Side-chain swaps in a minibinder against a Chlamydia cytosolic protein

The starting design is a 63-residue, three-helix minibinder that sits against a mostly helical surface of a cytosolic protein from Chlamydia. The target sequence may be just one domain of that protein.

Target: MNKKLQDLSKLLTIELFKKRTRLETVKKALSTIEHRLQQIQEHIAKISLTRHKQFLCRSYTHEYDQHLEHLQREQTSLYKQHQTLKTSLKDAYGDIQKQLDQRKIIEKIHDSKYPIKSANN

Starting binder: SPPLTEGQKERIIRRMNRLFNIIKNTDSDRLIGDSLDELDEIIDGLSTDDAVALMRAAFDRVQ

Co-folded model of the target and the binder:
């Protein structure tokens, strides 16, 4: 194989290792939001149950309504952020697929099974 | 030799990119070998600086 082609493929390999994807950052942010959404869902369920019991016992207060509205607004905001991050994750997976395809080419360049006829000396 | 024009560079990048896509997409040892031989011929016709830049550009276009 021509030394120039081999040297260029080594440079491309190094560049692939140096290229950072945002995949790990997006996955971490998604995990954080999913955990917070789970906490909010559990909190809403507890407040809704307490509110229902107070209503049946005629001890109902509007404080639970305000708290539920706040949690539901936060839930809506986090759900929108989650949808945005899901799109970013899809884009990041596309970048990883491209990197895998590029690595296939490099592997074939280095595979001794495909000798290049143009070698001299 | 004279410097490559932007049109010449783009044609070489497209030729390299087609060869990369053949290499990526085929299991034919003959097609892979022929594609690598053509890449080698293209690169031998280029200065080291041009070969680095044009091969990088073609490689970045792989889908």
């Amino acid at each position: 194989m021509n030394k120039k082609l081999q040297d260029l493929s080594k440079l491309l390999t190094i560049e692939l290792f140096k290229k950072r994807t945002r995949l790990e950052t997006v996955k971490k942010a998604l995990s954080t939001i999913e955990h917070r959404l789970q906490q909010i869902q559990e909190h809403i369920a507890k407040i809704s149950l307490t509110r229902h019991k107070q209503f049946l016992c005629r001890s109902y207060t509007h404080e639970y309504d305000q708290h539920l509205e706040h949690l539901q607004r936060e839930q809506t905001s986090l759900y929108k952020q989650h949808q945005t991050l899901k799109t970013s994750l899809k884009d990041a997976y596309g970048d990883i697929q491209k990197q895998l395809d590029q690595r296939k080419i490099i592997e074939k360049i280095h595979d001794s099974k495909y000798p290049i006829k143009s070698a001299n000396n | 030799s004279p410097p490559l024009t932007e049109g010449q560079k783009e044609r070489i990048i497209r030729r390299m990119n087609r060869l990369f896509n053949i290499i990526k997409n085929t299991d034919s040892d003959r097609l892979i070998g022929d594609s690598l031989d053509e890449l080698d011929e293209i690169i031998d016709g280029l200065s080291t600086d041009d070969a680095v830049a044009l091969m990088r550009a073609a490689f970045d276009r792989v889908q």

The binder spans two stretches of the target. Its I43 and M55 lie against leucines near the target's N-terminus, including L5 and L8, while its F20, I23, I32 and L36 cover the stretch around target I105, K108 and I109. Binder F59 reaches both, and hydrogen bonds and salt bridges accompany these nonpolar contacts.

All structures and binding changes here come from computation, with nothing measured in the lab. Each trial makes one or more swaps in the current lead, the best binder so far, and is compared with it.

Trial 1 combines L36W and A51M, and is predicted to weaken binding. Binder L36 rests against target I109 and Y114, while A51 only grazes target K4 and L8. Both swaps add bulk, so crowding is plausible, but the variant cannot be placed reliably and neither swap can be singled out.

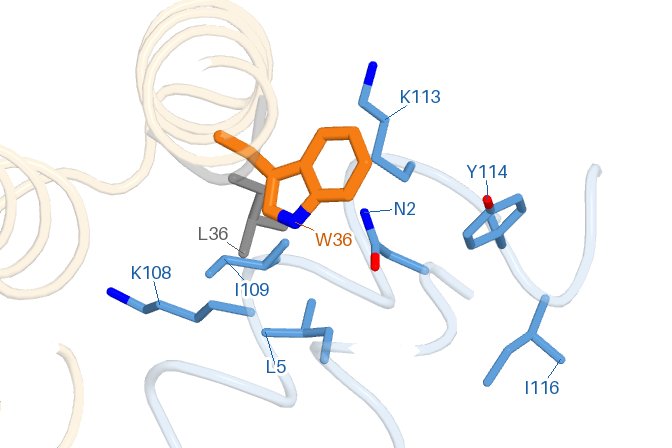
L36W near target I109, K113 and Y114, with the old side chain in gray, the new one in orange and target residues in blue. Each close-up shows one of several predicted models, with close polar atoms joined by dashes; a bond that most other predictions lack is treated as absent in the text.

Trial 2, D40Q, is strongly disfavored by the calculation. The aspartate, on the binder's second helix, touches target N2 and hydrogen-bonds to it. Glutamine is longer and neutral, so reach or charge may matter, though there is no dependable model of its contacts.

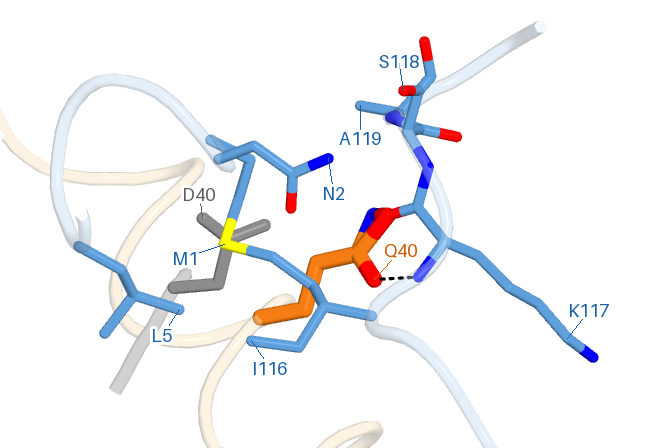
D40Q with target M1, N2 and L5.

Trial 3 makes F20L and is predicted to weaken binding greatly. The phenylalanine, on the first helix, lies against target I105. Leucine may cover that residue less well than a broad ring does, but the variant's placement is too uncertain to tell.

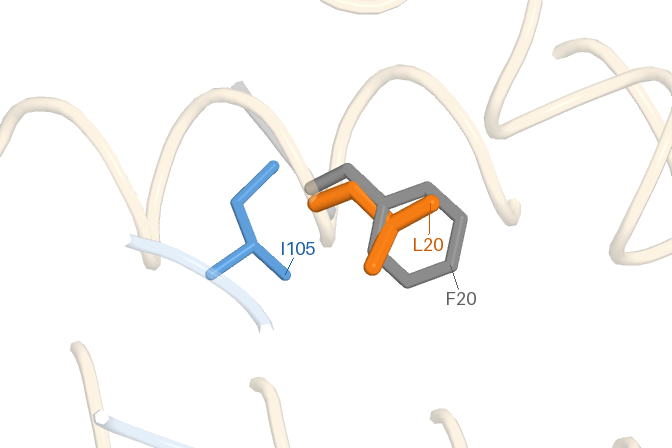
F20L beside target I105, overlaid on the earlier design's pose.

In trial 4, M55F with F59V is heavily disfavored. From the third helix, M55 meets target L5, L8 and L12, and F59 meets target L12, L16, Q102, I105 and I106. No clear arrangement emerges for the variant. A rigid ring replacing flexible methionine could crowd the leucines, or valine could be too short to span both stretches.

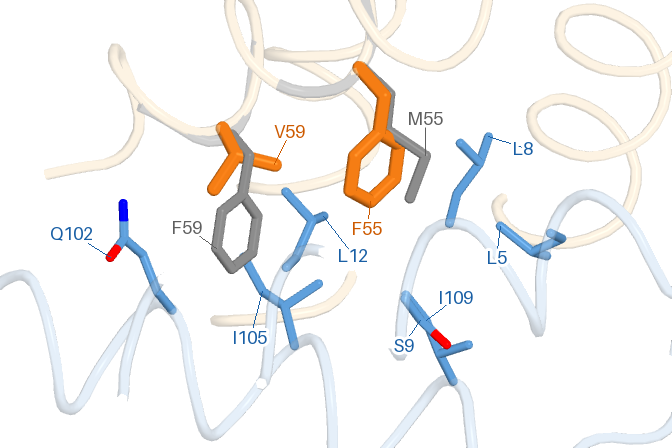
M55F and F59V near target L5, L8, L12 and I105, overlaid on the earlier pose.

Trial 5 pairs L36D with R56P, and predicted binding weakens sharply. The first swap puts a charge where leucine meets target I109 and Y114. The second removes the arginine that forms a salt bridge with target E15 and puts proline in a helix. Either could be responsible, and the new contacts are unresolved.

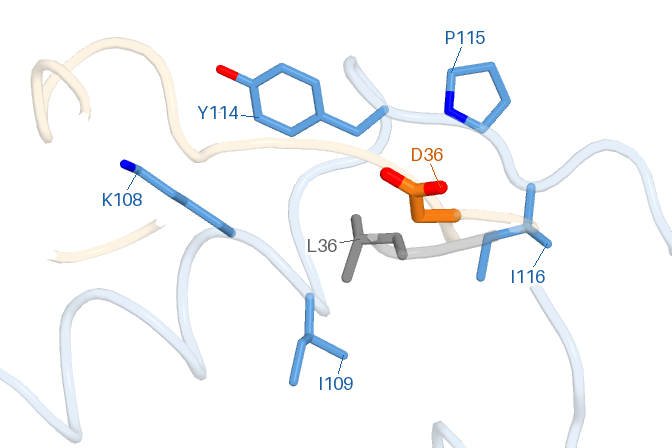
L36D near target I109 and Y114, superimposed on the earlier pose.

Trial 6, V62L, is disfavored. This valine sits in the loop at the binder's C-terminus, against target Q102 and I105. Leucine is also nonpolar, and without a trustworthy structure the contacts do not explain the loss.

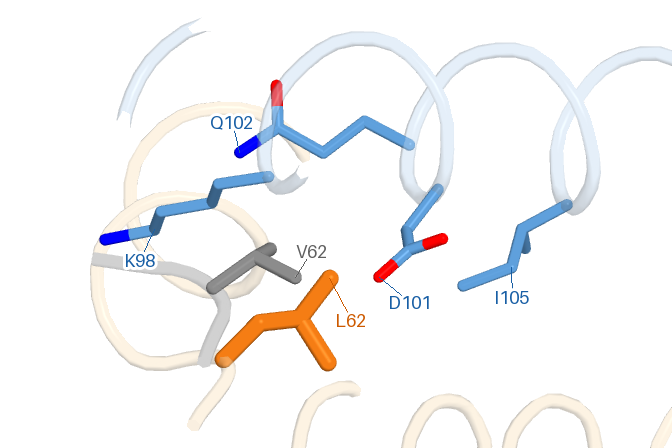
V62L with target K98, D101, Q102 and I105.

Trial 7 introduces I23Y, which is predicted to weaken binding substantially. Binder I23 nestles against target I105 and K108, with a backbone hydrogen bond to the latter. A large aromatic group may not fit here, although the calculation cannot settle where this variant sits.

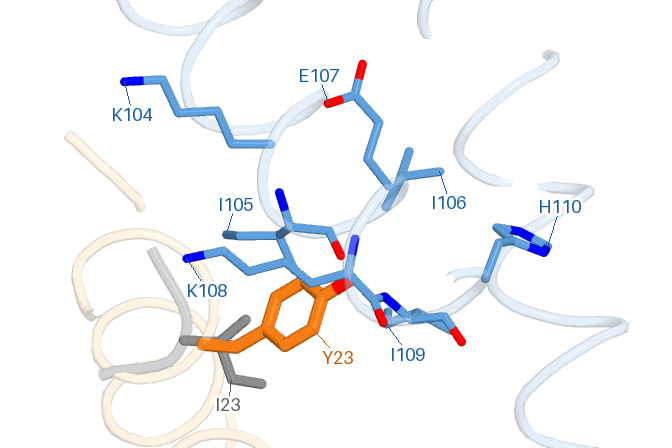
I23Y near target I105, K108 and I109, laid onto the earlier pose.

Trial 8, R56K, leaves predicted binding about the same. Lysine keeps both the contact and the salt bridge with target E15, suggesting that either long, positive side chain can serve. The starting design remains the current lead.

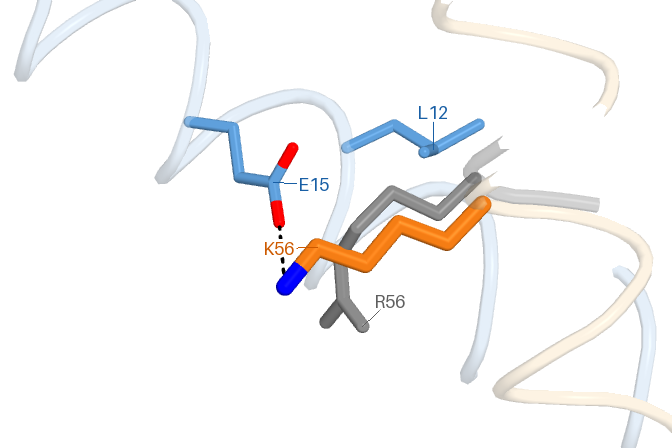
R56K with target L12 and E15.

Trial 9 makes D40G and L46Y, a pair the calculation strongly disfavors. In the lead, D40 hydrogen-bonds to target N2, and loop residue L46 has a backbone hydrogen bond to target K4. Glycine removes the acidic side chain and may loosen the helix, while tyrosine may disturb the loop. The variant has no reliable placement, and the two effects cannot be separated.

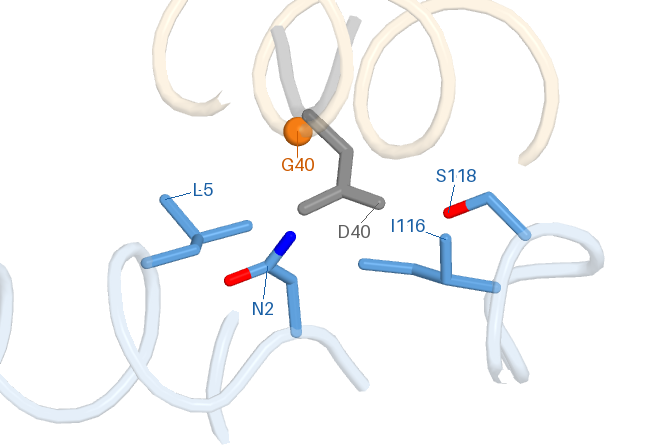
D40G near target N2 and L5, overlaid on the earlier pose.

Trial 10 combines F59L and D60L, and is predicted to strengthen binding. Binder L59 keeps target Q102, I105 and I106 but trades L12 and L16 for L8 and loses the backbone hydrogen bond to Q102. Binder L60 gives up a salt bridge to target K19 while keeping a backbone hydrogen bond to K98.

Elsewhere, binder D40 gains a salt bridge to target K113, A51 settles against target K4, I23 shifts from target I105 to I109, and K24 loses its salt bridge to target D101. The binder may be seating itself differently, though neither swap alone can take the credit. Both are carried forward in the current lead.

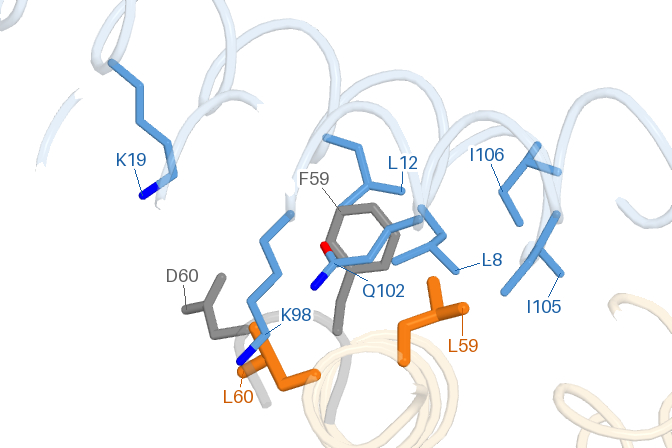
F59L and D60L with target L8, L12, K19, K98, Q102 and I105.

Trial 11, L36A, is favored by the calculation and joins the current lead. Leucine here touches target I109 and K113, whereas alanine touches only I109. Meanwhile binder I23, I32 and R56 gain contacts with target I105, K108 and L8, respectively. A small, helix-friendly side chain may let the surrounding surfaces come closer together.

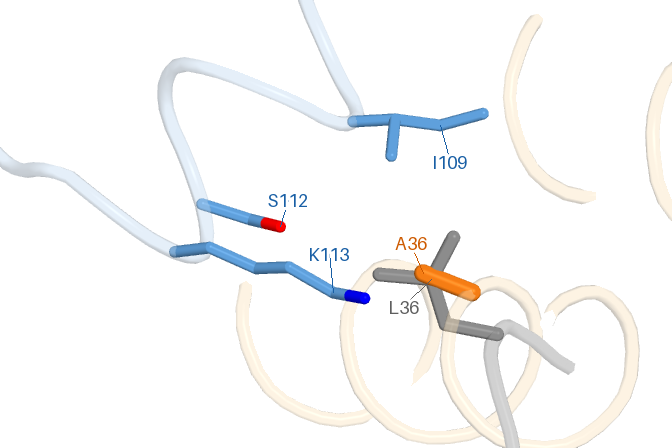
L36A with target I109, S112 and K113.

With I43L in trial 12, predicted binding is essentially unchanged. Leucine keeps the backbone hydrogen bond to target K4 but lies against M1 instead of N2, K4 and L5. Other contacts shift too: binder F20 gains target I106, while D44 loses its hydrogen bond to target N2. Gains and losses appear to cancel, and the swap is not kept.

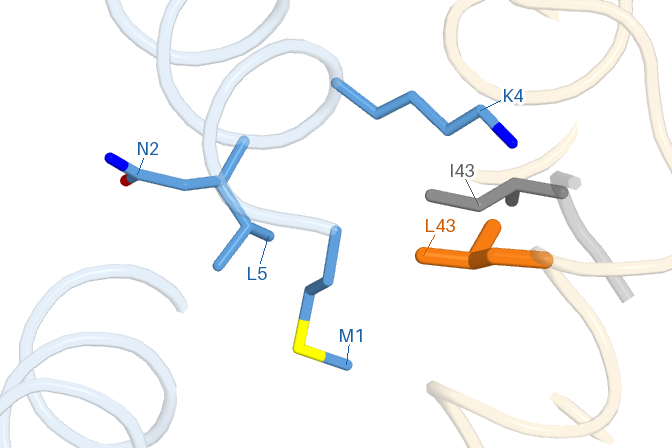
I43L with target M1, N2, K4 and L5.

Trial 13, N25E plus M55I, is predicted to weaken binding. Binder position 25 has no consistent target contact before or after. At 55, isoleucine keeps target L5 and L8 but loses K4, and neighboring binder R56 loses its packing against target L11, L12 and E15. That points toward the shorter, branched isoleucine, although the added negative charge could contribute.

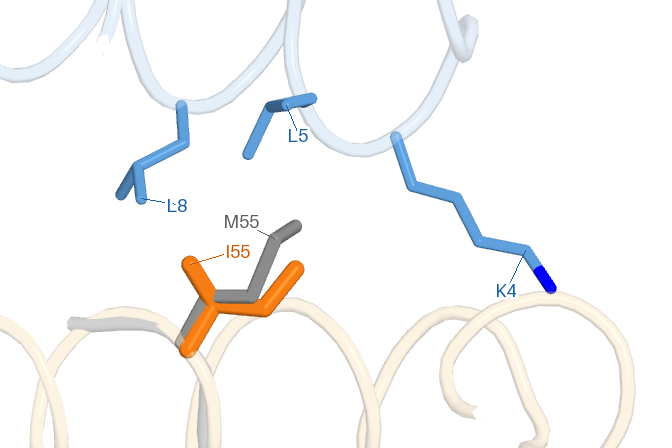
M55I with target K4, L5 and L8.

Trial 14 makes D37N, with little effect on the prediction. The aspartate only brushes target K113, and asparagine finds no steady partner, as might be expected at the edge of an interface. The current lead stays.

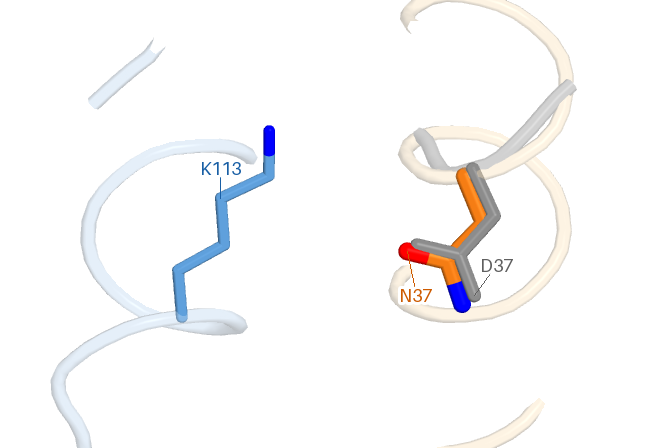
D37N beside target K113.

In trial 15, I23W and I32T together are strongly disfavored. Tryptophan keeps target K108 and I109 but exchanges I105 for S112. Threonine merely skims target S112, where isoleucine lies against both K108 and S112. Binder K24 also loses its backbone hydrogen bond to target K108. Excess bulk at 23 would agree with I23Y, but the smaller, more polar residue at 32 may matter too.

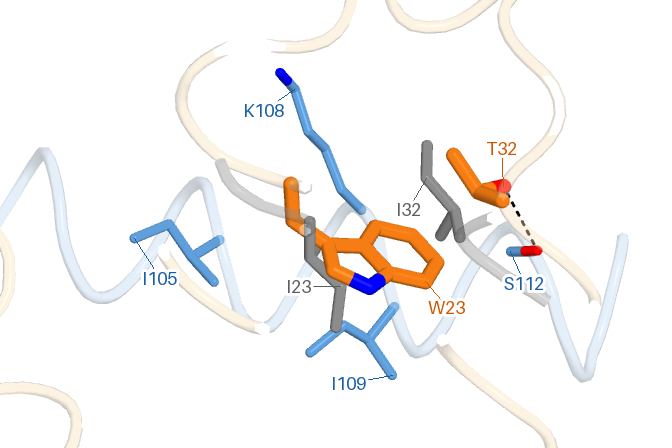
I23W and I32T with target I105, K108, I109 and S112.

Trial 16 pairs T26S with L59F and is predicted to weaken binding. Serine preserves the binder loop's backbone hydrogen bond to target K108. Phenylalanine touches the same residues as leucine but lacks the backbone hydrogen bond to target Q102 present in the current lead. Binder I43, M55 and R56 also lose contacts with target L5, K4 and L11, respectively. The ring may hold the binder away from that helix, which would fit trial 10, though neither trial isolates position 59.

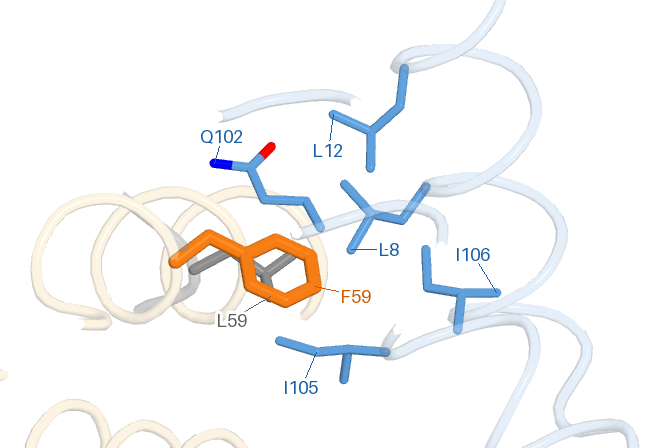
L59F with target L8, L12, Q102, I105 and I106.

The best design overall is the one from trial 11, carrying L36A, F59L and D60L. The calculation favors it by a wide margin over the start and models its interface with confidence.

Final binder: SPPLTEGQKERIIRRMNRLFNIIKNTDSDRLIGDSADELDEIIDGLSTDDAVALMRAALLRVQ

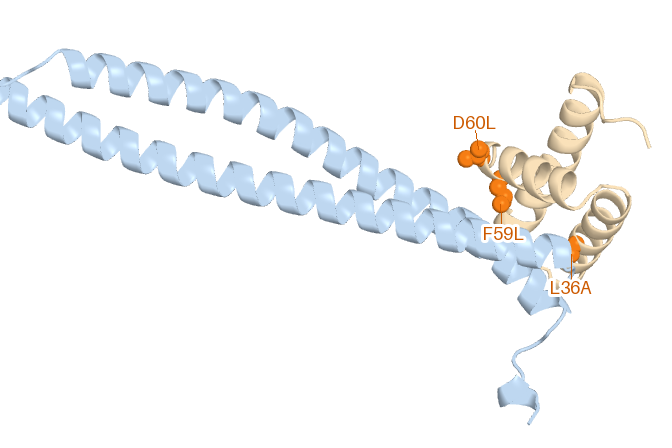
The whole final complex, with the target in pale blue, the binder in pale orange and the side chains changed by L36A, F59L and D60L as orange spheres.

Against this target, the predictions favor a binder that covers both nonpolar patches, L5, L8 and L12 on one stretch and I105, I106 and I109 on the other, with side chains of the proper size. On the binder, that means an aromatic ring at 20, isoleucine at 23 and a small alanine at 36, with valine at 62 and either isoleucine or leucine at 43. Paired swaps give less direct support to isoleucine at 32, flexible methionine at 55 and a leucine at 59 that bridges the patches, accompanied by leucine at 60.

Among polar contacts, the predictions favor aspartate at binder position 40, near target K113, and a positive side chain at 56 facing target E15, while the salt bridge to target K19 appears dispensable. Backbone hydrogen bonds to target K4, Q102 and K108 complete the modeled interface. The clearest things to avoid are large aromatics at binder position 23, losing the ring at 20 and losing the aspartate at 40. A charge at 36 and proline at 56 are also suspect, though they are only assessed together.